A histidine stands just past a glycine turn between two helices, marking the site considered here on a GGDEF domain-containing protein from Oscillospiraceae. The binder is an antibody Fv, with its heavy and light chains each numbered sequentially. All structures and binding outcomes here are computed predictions, not measurements.

Target: MKSWLHEKAQNAAPDDTAMVLRTDMGGLKAINDTFGHAEGDYGIRTVSNVVQSITSNDEICVRTGGDEFCLIGIGKYADDEPQRRTERFLKTLEAVGRSPDKPYEITASIGWASAPYSENVVSELLKTADERMYENKLMRKKNRI

Starting design: VH: QVQLQESGPGLVKPSETLSLTCTVSGFSDDEETFHWVRQAPGKGLEWLGVILGNGITNYNTPFTSRLTISVDTSKNQFSLKLSSVTAADTAVYYCARFDDSDELHWGQGTLVTVSS VL: EIVLTQSPDFQSVTPKEKVTITCRASQSVSSYLHWYQQKPDQSPKLLIKHASTLVSGIPSRFSGSGSGTDFTLTINSLEAEDAATYYCQQSQSRPETFGQGTKLEIK

The predicted pose of the binder on its target:
């Protein structure tokens, strides 16, 4: 991550946008505790693959924790690109996360942030996306009841 | 500290259904799991199955045709029913709760004897 | 299912000695291997979680090590109160399985 950010900083245009999406897998502890850690690891890999599937060649996908991932991009993005990526992520995960071979569904919470590129903006966006991901997690818990 | 208490008959006749209840000190969220484990006299531990608060279960394979685990969150209870019992089902039955710290908290256990 | 084989089945030990109990899994359980102590007429008590993490309130003379298929529980200076049966248990895949147990007695 740091070396990628350093390289991108050297090549960033004045009108570039930084975009960050953060995800965390829902219900990992329940899957581990009900079906075992091998099934939990499958869930993590599934989420990772979906994040990678929406990550372009000039962007980076990083695992930031046991069940957490982020997508970071610096470039020319339309104002609604983060929302489009979020929708694609959720739609793809719904499709691959509901398997008839599994007694559980793989879900995730997601949050995003974007701003004009500047030095150190990515660290601010990572924090904002994390807060929004957490808010999404709380909303998803309420809606499941 | 979470407390679990098994209750049910200590004697069950062959071919009948063994039925046990575990009372817990509350269901704090839907990510905790509740387990049944048994131990035949002088033998090791055998995991029977698990249930989430939302009713999702997973049973040990030899028991899938005879075992039912259910939960009643309004009573803070989960239960075990094992049908068609034989002397081989004589054991101490433990309920257990798997908490947010990845610790399995055990009840005291209750001996169930299968005998005519 | 994953079979856990403990060694030895039984050991008679002198107080203050170092005790080593092994657990071998029939296939990898990564680090999802746990150790329990069980005294007569008591429920099992968790000692070590995730191969090597000592549970709060457990004496520091207990330690665990290993990953994959080979795991060890160590009691560095045996106390009389450590006389018990010890079980390993895996949570890598269901069904959850336990080792056959290792009984420690005091000489």
């Amino acid at each position: 991550m740091k070396s990628w950010l350093h390289e991108k900083a050297q090549n960033a245009a004045p009108d570039d946008t930084a975009m960050v999406l953060r995800t965390d897998m829902g219900g990992l502890k329940a899957i581990n505790d009900t079906f075992g850690h091998a099934e939990g690891d499958y869930g993590i890999r599934t989420v990772s693959n979906v994040v990678q599937s929406i990550t372009s060649n000039d962007e980076i996908c990083v695992r930031t924790g046991g069940d957490e991932f982020c997508l970071i991009g610096i470039g020319k993005y339309a104002d609604d690109e983060p929302q489009r990526r979020t929708e694609r992520f959720l739609k793809t995960l719904e499709a691959v996360g509901r398997s008839p071979d599994k007694p559980y569904e793989i879900t995730a919470s997601i949050g995003w942030a974007s701003a004009p590129y500047s030095e150190n903006v990515v660290s601010e966006l990572l924090k904002t996306a994390d807060e929004r991901m957490y808010e999404n997690k709380l909303m998803r818990k309420k809606n499941r009841i | 500290q979470v407390q679990l208490q098994e209750s049910g008959p200590g004697l069950v006749k062959p071919s009948e259904t063994l039925s046990l209840t575990c009372t817990v000190s509350g269901f704090s969220d839907d990510e905790e799991t509740f387990h049944w484990v048994r131990q035949a006299p002088g033998k090791g531990l055998e995991w029977l199955g698990v249930i989430l608060g939302n009713g999702i279960t997973n049973y040990n394979t030899p028991f899938t045709s005879r075992l039912t685990i259910s939960v009643d969150t309004s009573k803070n209870q989960f239960s075990l029913k094992l049908s068609s019992v034989t002397a081989a089902d004589t054991a101490v039955y433990y309920c257990a709760r798997f908490d947010d710290s990845d610790e399995l908290h055990w009840g005291q256990g209750t001996l169930v004897t299968v005998s005519s | 299912e994953i079979v856990l084989t403990q060694s030895p089945d039984f050991q008679s030990v002198t107080p203050k000695e170092k005790v080593t109990i092994t657990c071998r899994a029939s296939q990898s359980v990564s680090s999802y291997l746990h150790w329990y102590q069980q005294k007569p007429d008591q429920s099992p008590k968790l000692l070590i979680k995730h191969a090597s993490t000592l549970v709060s309130g457990i004496p520091s003379r207990f330690s665990g090590s290993g990953s994959g298929t080979d795991f060890t529980l160590t009691i560095n200076s045996l106390e009389a109160e450590d006389a018990a049966t010890y079980y390993c248990q895996q949570s890598q895949s269901r069904p959850e399985t336990f080792g056959q147990g290792t009984k420690l007695e005091i000489k």

Each mutant is made from the best design so far, called the template, and compared with it.

Does heavy N58W improve predicted binding over the starting template? No, it declines. A small amide in CDR-H2 becomes a bulky indole, but neither design can be placed reliably on the target, so no contacts explain the result. The template stays.

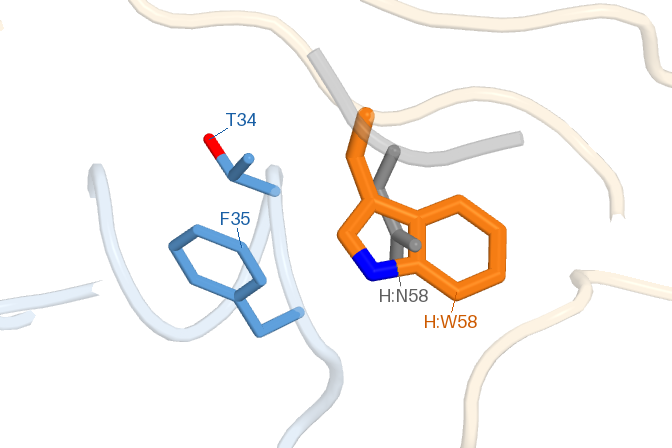
Heavy N58W is shown with the old side chain in gray, the new one in orange, and target T34 and F35 in blue. Each close-up shows one of several predicted models, with close polar atoms joined by dashes; some don't hold up in repeat predictions, and the text doesn't count them.

Does heavy D99W damage binding to the target? It doesn't; predicted binding improves. This CDR-H3 mutation trades a charged side chain for a large aromatic one. The template has no reliable placement and the tryptophan makes no consistent target contact, so the reason for the gain is unclear. The mutant becomes the template.

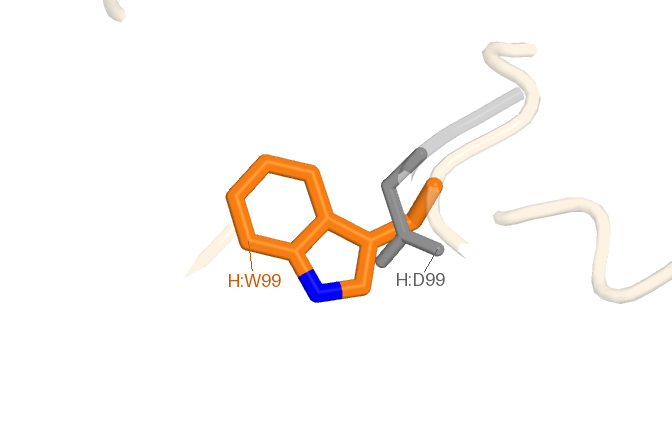
Heavy D99W is shown with no target residue near enough to draw.

Does heavy L52Q help or harm binding? It helps greatly in the prediction. In CDR-H2, leucine rests against target A30, whereas glutamine hydrogen-bonds to target T34. An amide can both donate and accept hydrogen bonds, which plausibly suits a threonine neighbour.

The wider interface shifts too. Heavy T33 gains a hydrogen bond to target D33, heavy N58 settles against target T34, and heavy W99 gains a backbone hydrogen bond to target K29. Heavy F98 loses its packing against target D33, and heavy D102 lets go of target H37. Heavy Q52 is carried forward.

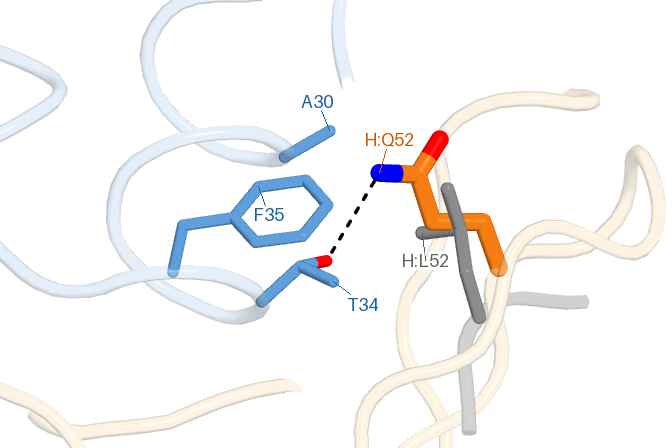
Heavy L52Q is shown with target A30, T34 and F35.

Compared with this template, does heavy N58L improve binding? No, predicted binding declines. Asparagine hydrogen-bonds to the backbone of target T34 and lies against T34 and F35. Leucine, similar in size but nonpolar, keeps only the F35 contact.

Heavy F98 and D102 regain their earlier contacts, but heavy T33 loses its bond to target D33, and salt bridges break between heavy D29 and target K141 and between heavy D30 and target R144. The amide may help hold the whole arrangement in place. The template keeps it.

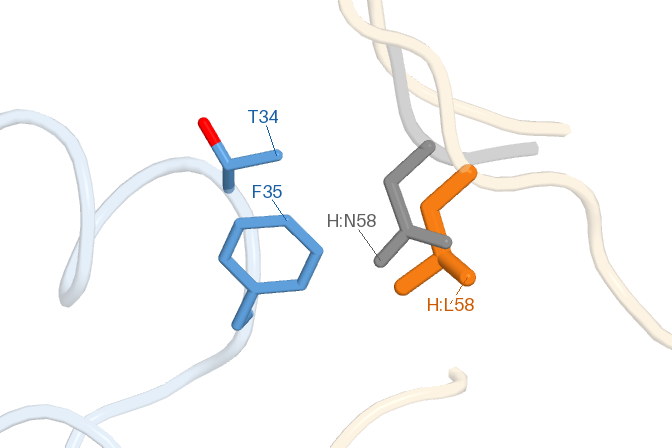
Heavy N58L is shown with target T34 and F35.

Do heavy F98Y, light Q92W and light R94S together damage binding? They don't; modelled binding improves. In CDR-H3, heavy F98 only grazes target D33, while tyrosine packs against it and makes a backbone hydrogen bond to target K29. In CDR-L3, light W92 keeps glutamine's backbone-to-backbone bonds with target H37 and A38, and extends the packing from A38 alone to H37, A38 and D41. Light S94 stays against target F35 but gives up arginine's hydrogen bonds to the backbone of target N32, D33 and T34.

Also lost are the heavy D29 salt bridge to target K141 and the packing of heavy I56 against target F35 and heavy N58 against target T34. Broader aromatic packing may outweigh these losses, though no single mutation can be credited. All three enter the template.

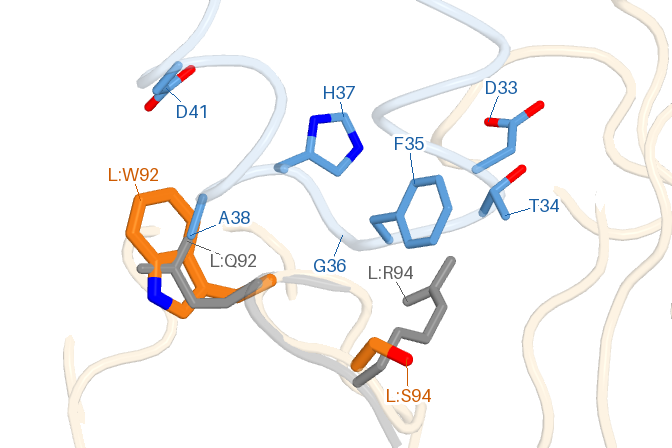
Light Q92W and R94S are shown with target D33 through A38 and D41.

Does heavy T33I help or harm? It harms predicted binding. This CDR-H1 threonine both touches target D33 and hydrogen-bonds to it. Isoleucine contacts target A30 and D33 but has no hydroxyl to offer, and light W92 loses contact with target D41. Hydrocarbon is probably a poor substitute for a hydrogen-bond donor beside a carboxylate. The template is unchanged.

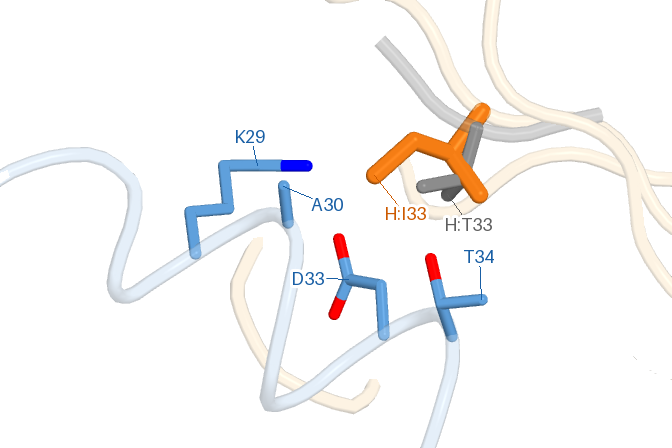
Heavy T33I is shown with target K29, A30, D33 and T34.

Does heavy Q52Y improve on the template? No, predicted binding falls sharply. The hydrogen bond to target T34 gives way to packing against target A30, and light W92 slips off target D41. Tyrosine has a hydroxyl, but its large, rigid ring presumably cannot put it where glutamine's amide sits. Glutamine stays.

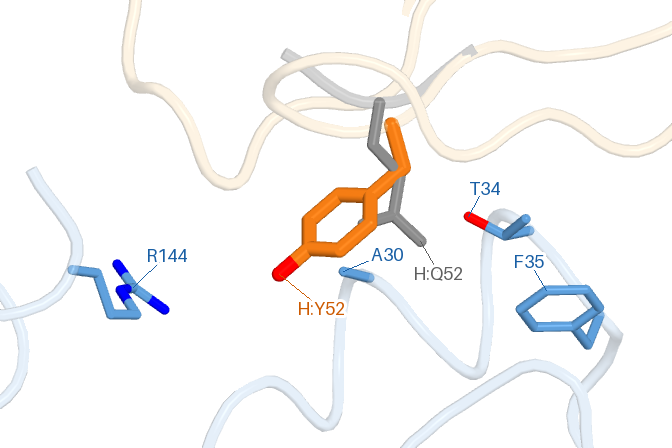
Heavy Q52Y is shown with target A30, T34, F35 and R144.

Does heavy Q52K damage binding? It does; computed binding suffers. Lysine also lies against target A30 without bonding to T34, and light W92 again loses target D41. Since leucine, tyrosine and lysine all miss the T34 bond, the position seems to need glutamine's particular reach and neutral amide. The template stands.

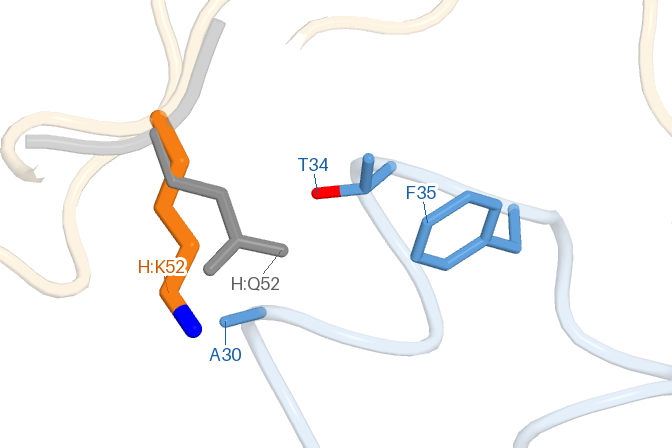
Heavy Q52K is shown with target A30, T34 and F35.

Do heavy T33S, heavy V50I and light S94A together help or harm? They harm predicted binding. Heavy S33 keeps the hydrogen bond to target D33 but loses threonine's packing there. In CDR-H2, heavy I50 touches target D33 as well as T34, which valine already reaches. Light A94 stays against target F35 and adds a backbone-to-backbone bond with it.

Losing threonine's methyl group or crowding the target aspartate could be costly, but the contacts do not single out a cause. None of these mutations is kept.

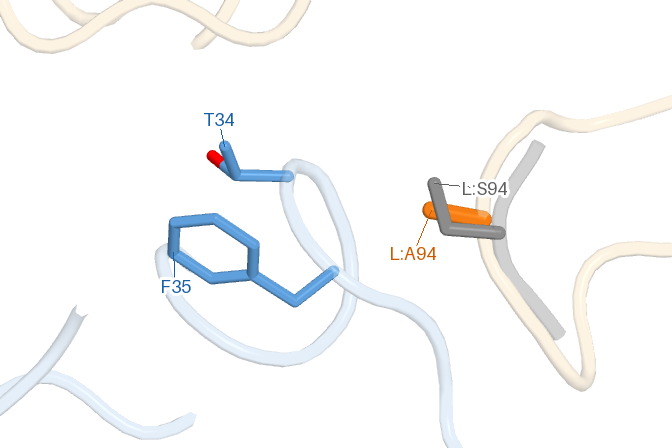
Light S94A is shown with target T34 and F35.

Does heavy W99E improve binding over the template? No, the two are predicted to be on a par. Both residues merely brush target K29, and glutamate forms no salt bridge with it. In this template the position appears not to need an aromatic ring, and it tolerates a negative charge. Heavy W99 remains.

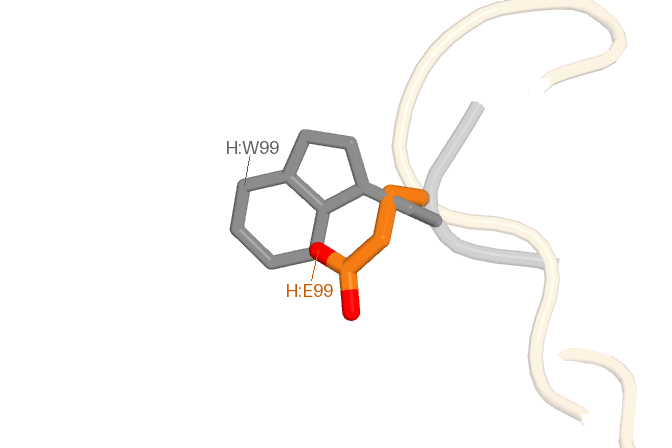
Heavy W99E is shown with no target residue near enough to draw.

Does heavy S101N damage binding? It doesn't; predicted binding holds about steady. This CDR-H3 serine has a hydrogen bond to target D33 and a backbone hydrogen bond to target H37, while asparagine has no lasting target contact. The contacts do not explain why that loss costs so little. The template keeps serine.

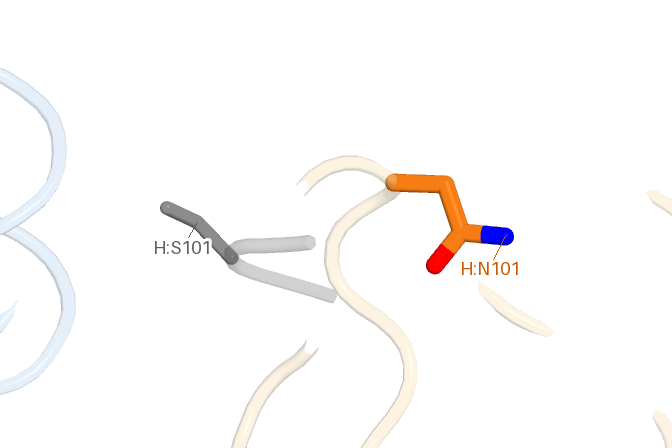
Heavy S101N is shown with the old binder laid onto the new pose and no target residue near enough to draw.

Do heavy N58V, light Y32D and light S93K together help or harm? They harm modelled binding. Heavy V58 still touches target F35 but loses the hydrogen bond to the T34 backbone. In CDR-L1, light D32 lies against target H37, as tyrosine does. Light K93 packs against target A38, whereas serine only skims F35 and G36, and light S94 gains a backbone-to-backbone bond with target F35.

The missing amide echoes heavy N58L, though either new charge could also contribute. The template stays.

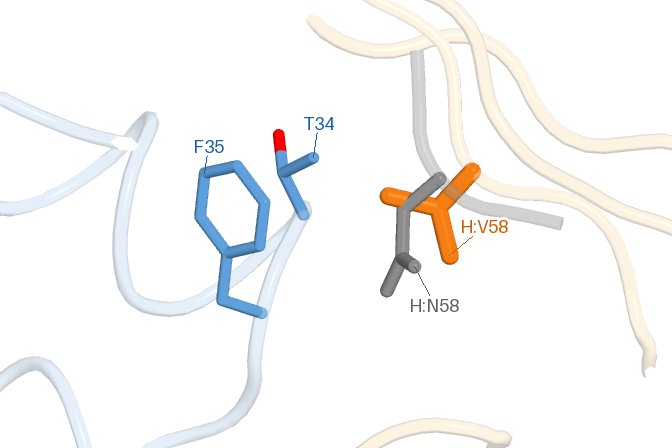
Heavy N58V is shown with target T34 and F35.

Does light Y32F improve on the template? No, predicted binding is about the same. Either ring rests against target H37, suggesting that the tyrosine hydroxyl adds little. Light Y32 is retained.

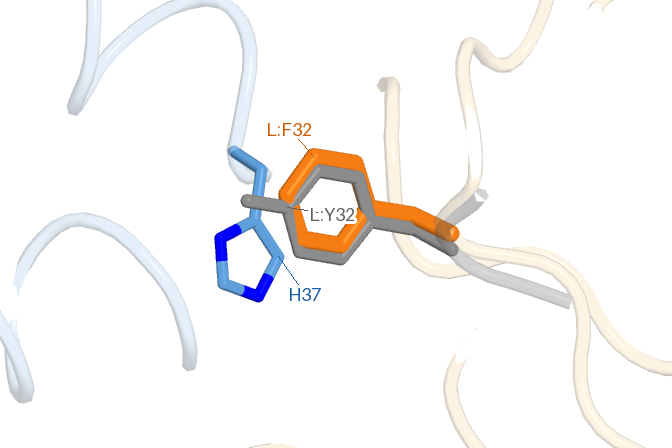
Light Y32F is shown with target H37.

Do heavy H35D, light S93L and light S94Y together damage binding? They do; predicted binding suffers badly. In the template, heavy H35 of CDR-H1 grazes target D33, light S93 skims target F35 and G36, and light S94 sits against target F35. The mutant cannot be placed reliably, so its contacts are unknown. Repulsion between aspartates and crowding in CDR-L3 are both plausible, but cannot be separated. These mutations are dropped.

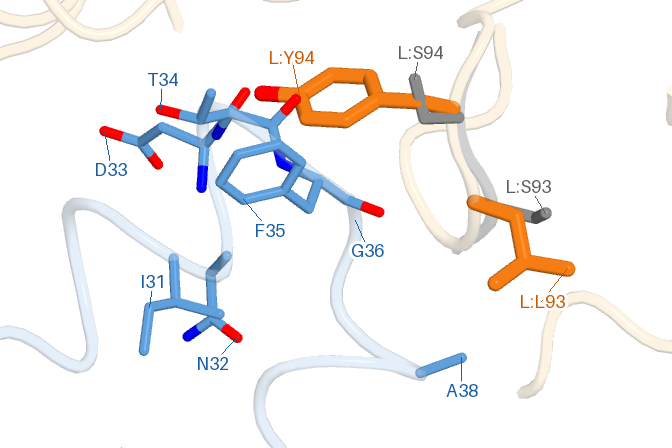
Light S94Y and S93L are shown with the mutant laid onto the template's pose, beside target I31 through G36 and A38.

The best design of the series carries heavy L52Q, F98Y and D99W with light Q92W and R94S. It is predicted to bind far better than the start, through a confidently modelled interface.

Final design: VH: QVQLQESGPGLVKPSETLSLTCTVSGFSDDEETFHWVRQAPGKGLEWLGVIQGNGITNYNTPFTSRLTISVDTSKNQFSLKLSSVTAADTAVYYCARYWDSDELHWGQGTLVTVSS VL: EIVLTQSPDFQSVTPKEKVTITCRASQSVSSYLHWYQQKPDQSPKLLIKHASTLVSGIPSRFSGSGSGTDFTLTINSLEAEDAATYYCQQSWSSPETFGQGTKLEIK

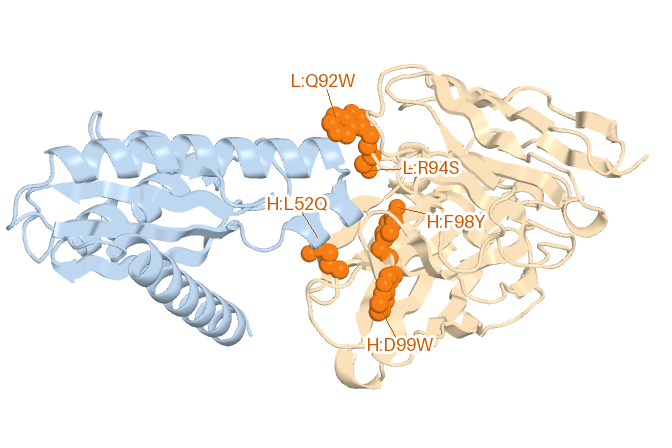
The final complex is shown with the target in pale blue, the binder in pale orange, and side chains that differ from the start as orange spheres.

The predictions favor well-placed polar side chains along the target helix bearing D33 and T34: threonine at heavy 33 for D33, glutamine at heavy 52 for T34, and asparagine at heavy 58 for the T34 backbone. Around them, heavy V50 and Y98 supply packing, and heavy E31 forms a salt bridge with target R144 that no mutant tests.

At target H37 and A38, they favor backbone pairing and aromatic cover. Light S91 and W92 supply the backbone bonds, the tryptophan reaches target D41, and either tyrosine or phenylalanine serves at light 32. A small serine at light 94 meets target F35. The support for heavy Y98, light W92 and light S94 comes only as a group, while heavy 99 and 101 tolerate some change.

The changes to avoid, on these predictions, are those that trade the hydrogen bonds at heavy 33, 52 or 58 for packing alone, and the combination of an acid at heavy 35 with bulky residues at light 93 and 94.